# A minibinder against a Pseudomonadota nuclease

The target is a nuclease from Pseudomonadota.

Target sequence: MGHWFLYLLECRDGSYYAGISTDVEARFRAHLAGKGARYTRAHPPLRILGMRVYADRAAASRAEWQIKQQPRERKLAWLLHAGETRP

Starting binder sequence: DSFFDDDDGGASDDDRRYADFQNFVNFVTRAARRFERRVEGMKESEKRRAFRSAIREVRREMRRFRRRYGSGSDFPDFIFRFFFRAVRLA

In silico complex, binder last:
């Protein structure tokens, strides 16, 4: 698929993890297998809550940095509305 | 500040296309969440009917997407499967 995705992962302990990938399914399986990230080894993943799609890695990386700055309770809303500005 | 065009030098075909892709992702995500809320407390037969209704809505939007961006794209199927398969299991 040649797209870059920012995804938001819910962990079993209720925490969230954000990452980027060109293949969210393969990345999610890696997280489940304990091969995705140090964080998700300590916080077992549960499911993907949502994603955003970007044309290149640089755009996805900027968005990843931005979502990581959001408080947990705002991350999903930010993900769904990122880039939307006042009319 | 002043109203400059986008920092990336203005709208490209890729920018407009990816905004549409994101709108589709948001549409499917919202439909899946509406379905989850709607079926809380329903009997299994009622859940099945509500699921079929949600699927019809999403499949209509998938056809719109394919008409505009090509029938060979796996993107709409990927998004649909990702959000609706997980919901169905719960």
């Amino acid at each position: 698929m040649g797209h870059w995705f920012l995804y938001l992962l819910e962990c079993r302990d209720g925490s969230y993890y954000a990452g980027i990938s060109t293949d969210v399914e393969a990345r999610f399986r890696a997280h489940l297998a304990g091969k995705g990230a140090r964080y998700t080894r300590a916080h077992p993943p549960l499911r993907i809550l949502g994603m955003r799609v970007y044309a290149d890695r640089a755009a996805a990386s900027r968005a990843e940095w931005q979502i990581k700055q959001q408080p947990r309770e705002r991350k999903l809303a930010w993900l769904l509305h990122a880039g939307e500005t006042r009319p | 500040d002043s109203f400059f065009d986008d920092d990336d030098g203005g709208a490209s075909d890729d920018d407009r296309r990816y905004a549409d892709f994101q709108n589709f992702v948001n549409f499917v995500t919202r439909a899946a969440r509406r379905f989850e809320r709607r079926v809380e407390g329903m009997k299994e037969s009622e859940k099945r009917r509500a699921f079929r209704s949600a699927i019809r809505e999403v499949r209509r939007e998938m056809r719109r997407f394919r008409r505009r961006y090509g029938s060979g794209s796996d993107f709409p199927d990927f998004i649909f499967r990702f959000f609706f398969r997980a919901v169905r299991l719960a």

All structures and outcomes here are computed from models of the binding interface, not measured.

## Helices 1 and 3 against the target's strands

The first variant combines R30Q, F75L and F83M. In the binder's helix 3, F75 packs against target H3, F5 and V53, and F83 against target G50 and M51; R30, in helix 1, grazes target L80 and H81. Under these mutations, predicted binding is far worse. No reliable pose emerges, perhaps because two aromatic rings leave together.

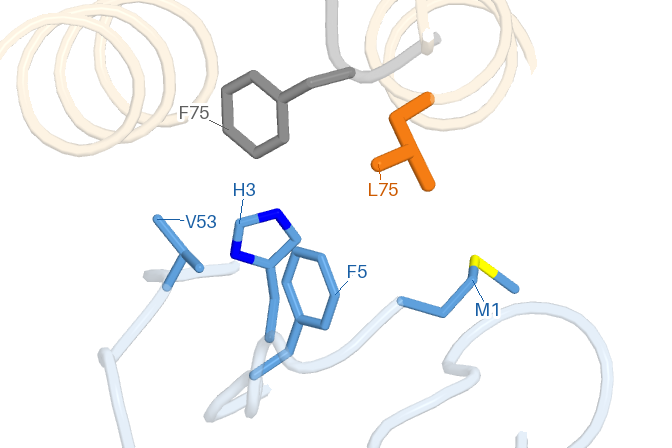
F75L beside target H3, F5 and V53, with the old side chain gray, the new one orange and target residues blue. In every panel, a dashed line is a polar contact in that particular model; the description keeps to bonds found in a majority of the models.

Next come Q22F and F82Y. Q22 hydrogen-bonds to the backbone of target M51 and V53, while F82 rests on target V24, E25, I48 and M51. Following these mutations, the binder is expected to bind far less tightly. Its placement is uncertain, but phenylalanine cannot make glutamine's hydrogen bonds, and tyrosine's hydroxyl may crowd a largely nonpolar patch.

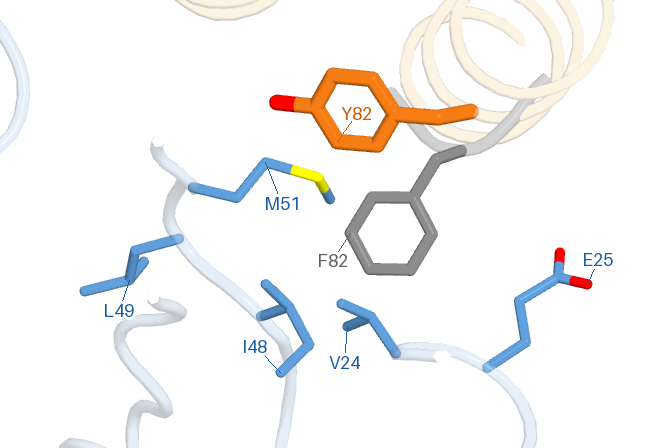
F82Y overlaid on the lead's pose, near target V24, E25, I48 and M51.

Q22F returns with F75M and I79V, altering the backbone-bonding glutamine, the ring on target H3, F5 and V53, and a light touch on target M51. The computed verdict is destabilizing. The pose shifts: F22 packs on target R52 and V53, M75 finds no steady contact, and V79 still grazes M51. Losing the glutamine's bonds and the ring's packing probably contributes.

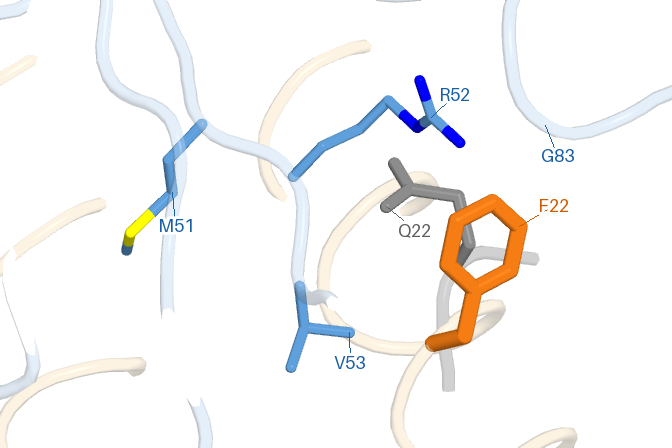
Q22F beside target M51, R52 and V53.

Another variant carries R17D, Y18Q and F78T. R17 has no steady partner, Y18 hydrogen-bonds to target H3 and packs on V53, Y54 and A55, and F78 lies on target M1 and F5. In the model, it looks neither better nor worse than the current lead, still the starting design, and is not kept. Q18 only brushes target Y54 and A55, while D17 and T78 make no lasting contact. New packing by binder Q22, V25 and T29 on target V53 and G50 may compensate.

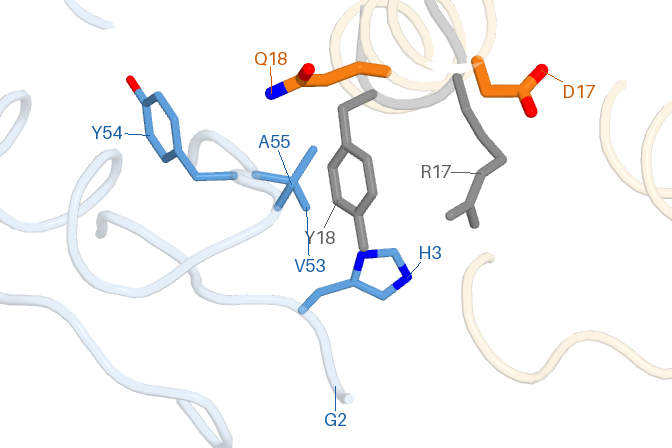
Y18Q and R17D, with target H3, V53, Y54 and A55.

F21I and F82L replace the rings on target H3 and on the target's V24, E25, I48 and M51 patch. Predicted affinity falls. I21 moves to target V53, L82 keeps only target I48, and binder F75 loses target H3 and F5, suggesting a poorer fit along helix 3.

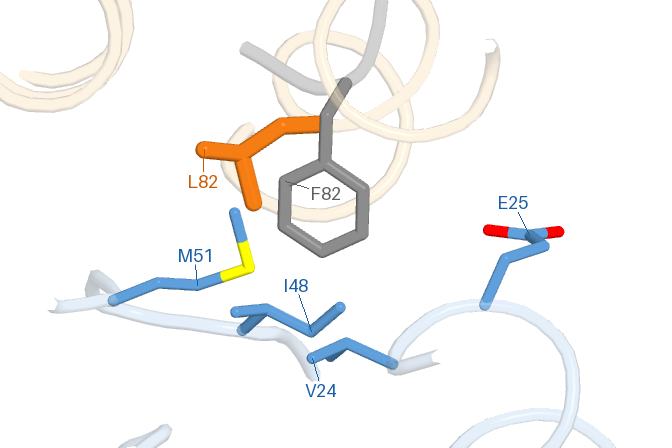
F82L among target V24, E25, I48 and M51.

Y18F removes the hydroxyl from the ring bonded to target H3, while R30F and E36F replace light contacts with target L80, H81 and R47. Carrying these, the binder is predicted to bind far worse than the current lead. With no dependable pose, the cause stays unclear.

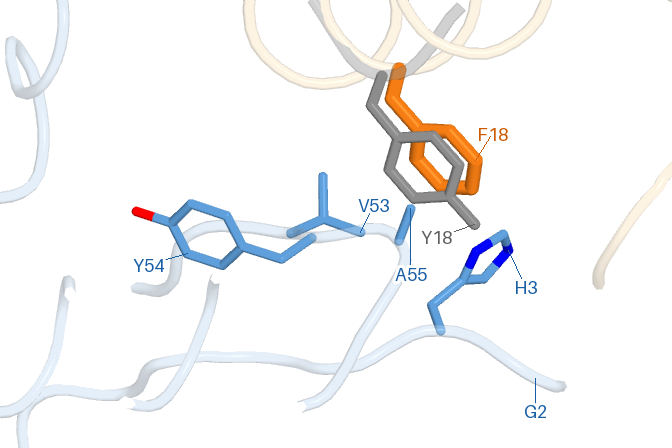
Y18F overlaid on the lead's pose, near target H3, V53, Y54 and A55.

Y18W, Q22D and F83W change the residues facing target H3, the backbone of M51 and V53, and G50. Under them, modelled binding is much worse. The complex cannot be placed with confidence. Aspartate is shorter than glutamine and cannot donate hydrogen bonds, and the tryptophans may be too bulky.

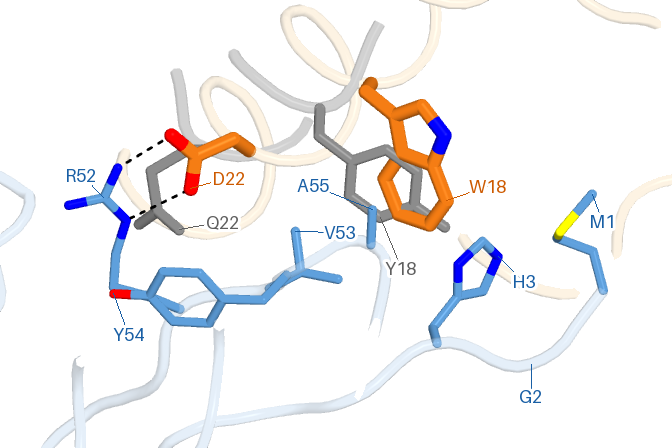
Y18W and Q22D, with target H3, R52, V53 and Y54.

## Around target E25 and R47

E36R reverses a charge that grazes target R47, and F82V shrinks the ring on target V24, E25, I48 and M51. This binder is expected to bind more tightly, and it becomes the current lead. V82 still reaches target E25, I48 and M51, so a compact, branched side chain may fit where leucine seemed not to. R36 packs on target R47 despite their like charges. Neither mutation can be credited alone.

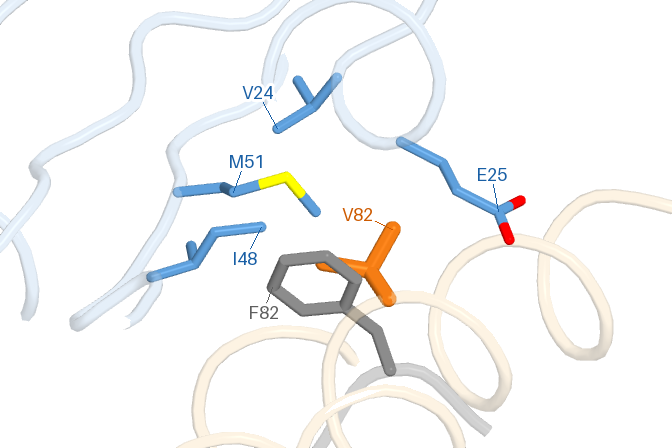
F82V among target V24, E25, I48 and M51.

Y18L and F78S replace the tyrosine bonded to target H3 and the ring now spanning target M1, F5, D23 and V24. The predicted effect is destabilizing. L18 keeps target V53 and Y54, S78 has no steady partner, and binder F75 slips off target V53. Since the earlier variant lacking both rings held level, their loss is an incomplete explanation.

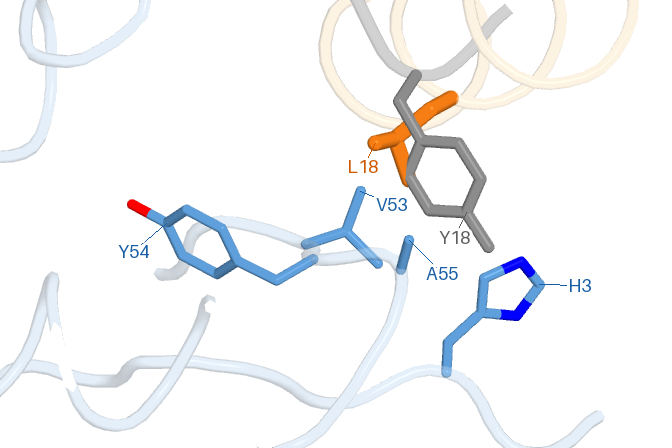
Y18L beside target H3, V53, Y54 and A55.

R30Q, at the light contact with target L80 and H81, is now paired with R81L, which removes a salt bridge to target E25. The variant looks like a far worse binder in the prediction. It has no trustworthy pose. Leucine may be a poor neighbor for a carboxylate, but R30Q also appeared in an earlier variant that fared as badly.

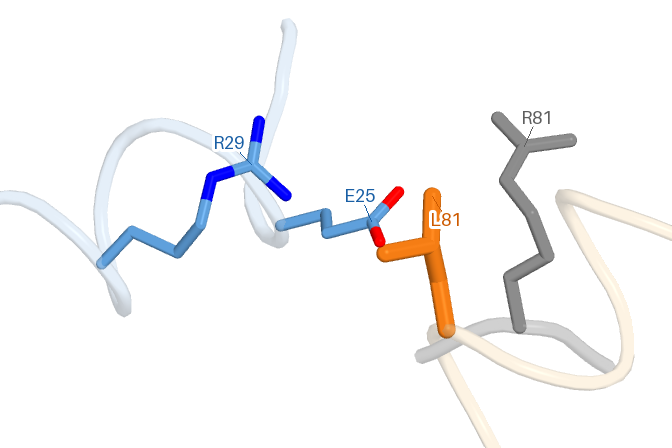
R81L overlaid on the lead's pose, near target E25 and R29.

## The interface rim and the loop after helix 3

R33L alters an arginine that skims target L76, while E44A in helix 2 and A86N in the loop change residues without steady target contacts. Computed affinity rises, making this the current lead. L33 packs on target L76, N86 brushes target F28 and R29, and A44 stays out of contact. Binder I79 also settles onto target M51. The leucine pairing is a plausible source of the gain, though it is not isolated.

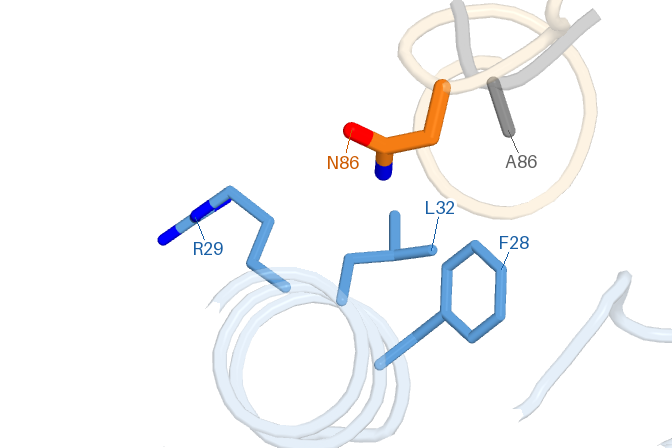
A86N near target F28, R29 and L32.

F75A trims the ring on target H3, F5 and V53, and R85V removes a loop arginine that forms a salt bridge with target E25 while lying near target R29. Carrying both, the binder is predicted to bind much worse. No convincing pose remains, plausibly because a packing anchor and a charge pair disappear together.

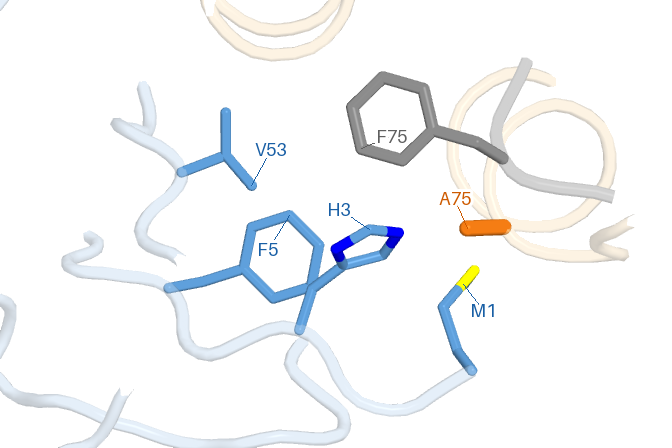
F75A overlaid on the lead's pose, near target H3, F5 and V53.

F75V changes that same ring, alongside R88F at a loop position with no steady contact. Under this pair, predicted binding is far worse. V75 reaches only target H3, F88 finds no partner, and binder V82 loses target V24 and I48. Valine is probably too small to cover the surface that phenylalanine spans.

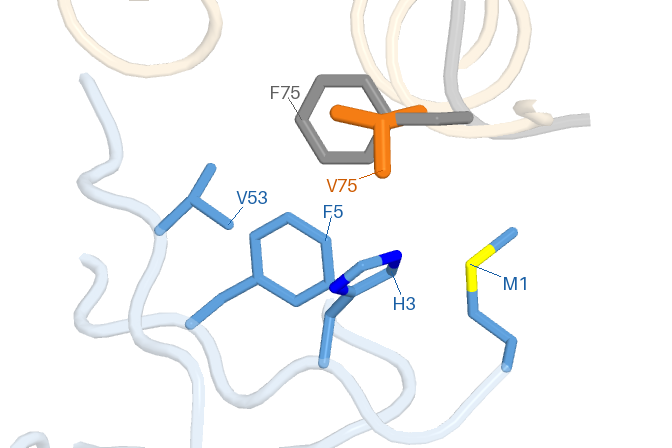
F75V beside target H3, F5 and V53.

## Along helix 1 and across to helix 3

Y18L returns with V25A, changing the tyrosine on target H3 and the valine on target M51. The binder is expected to bind far less tightly. L18 packs on target V53, Y54 and A55, but A25 only skims target M51 and V53. Binder Q22 and N26 lose their backbone hydrogen bonds to target M51 and L80, suggesting that helix 1 sits differently.

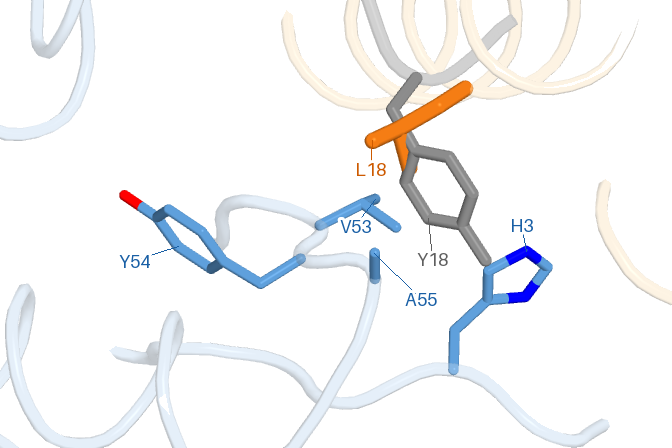
Y18L beside target H3, V53, Y54 and A55.

R36Y replaces the arginine lying against target R47, and R81T replaces one that forms a salt bridge with target E25. The computed verdict is stabilizing, and this variant becomes the current lead. Y36 keeps the packing on R47 without the like charge, which may explain the gain. T81 packs on E25, and binder T29 gains target G50. The salt bridge from position 81 thus appears dispensable, perhaps because binder R85 also pairs with E25.

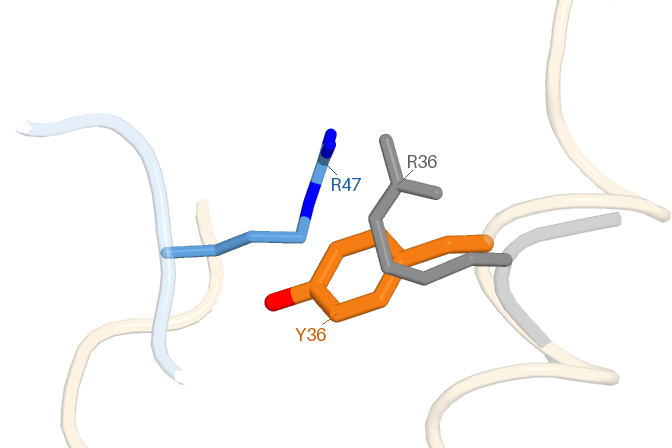
R36Y beside target R47.

Y18R and R85V remove the ring on target H3, V53, Y54 and A55 and the remaining salt bridge to target E25. The modelled variant looks far worse than the current lead. R18 merely grazes target A55. V85 packs on target F28 and binder N86 bonds to the backbone of target I48, but these apparently cannot offset the losses.

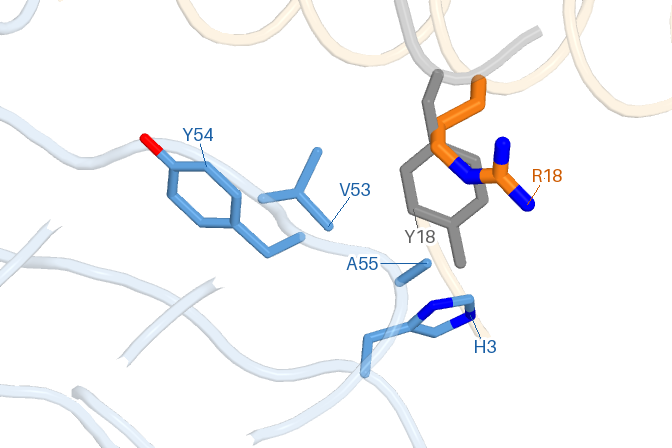
Y18R beside target H3, V53, Y54 and A55.

F27L alters a residue with no steady target contact, while F75A again removes the ring on target H3, F5 and V53. Predicted affinity falls sharply. No reliable pose is found, echoing the other F75A variant and pointing to that ring, although F27L could disturb the binder's own fold.

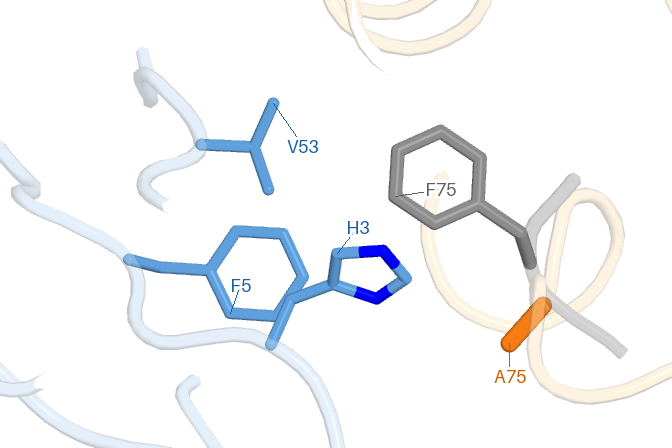
F75A beside target H3, F5 and V53.

Y18E puts a charge in place of the tyrosine on target H3, and R85K swaps the arginine paired with target E25. Carrying these, the binder is predicted to bind far worse. K85 keeps the salt bridge, though close to the positive target R29. E18 only brushes target A55, and binder Q22 loses its bond to target M51. Charge may suit position 18 poorly, given that uncharged glutamine was tolerated.

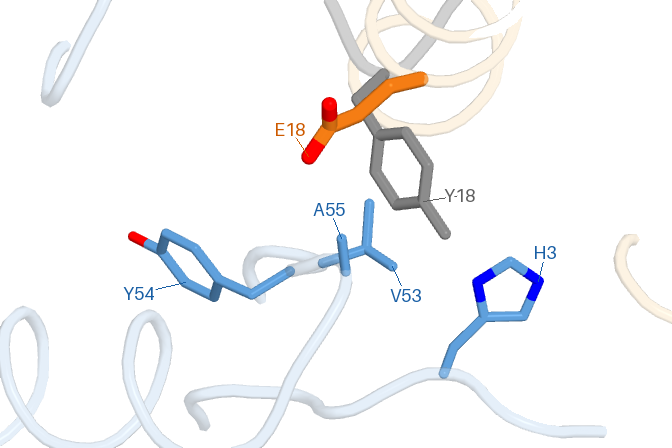
Y18E beside target H3, V53, Y54 and A55.

## The interface as a whole

The best design carries R33L, E36Y, E44A, R81T, F82V and A86N. Its interface is confidently modelled, and it is predicted to bind far better than the starting design.

Final binder sequence: DSFFDDDDGGASDDDRRYADFQNFVNFVTRAALRFYRRVEGMKASEKRRAFRSAIREVRREMRRFRRRYGSGSDFPDFIFTVFFRNVRLA

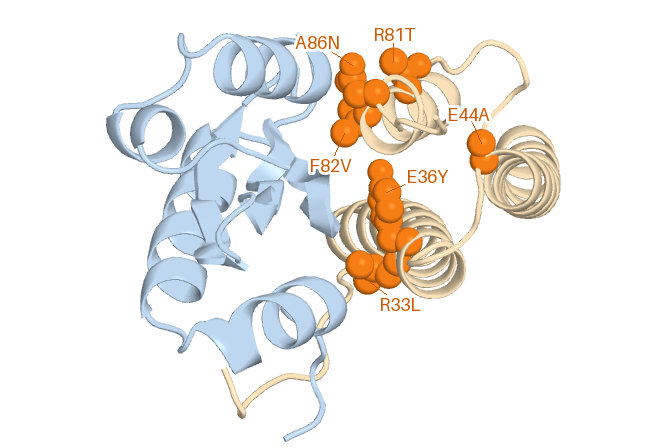
The final complex, with the target pale blue, the binder pale orange and side chains that differ from the start as orange spheres.

The predictions favor a nonpolar core against the target's strands: binder F75 on target H3, F5 and V53, with V25, I79 and F83 around target M51, and a compact valine at 82 beside target I48. Along helix 1, they favor Y18 at target H3, and the amides Q22 and N26 bonding to the target's backbone at M51, V53 and L80. At the rim, they favor leucine at 33 against target L76 and tyrosine at 36 against target R47. Target E25 is well served by binder R85, T81 and N86, which hydrogen-bonds to it in the final model.

The same predictions argue against shrinking F75, replacing Q22 or R30, putting a charge at 18, or giving up R85. Because every variant changes several residues at once, these preferences remain inferences, best supported at position 75.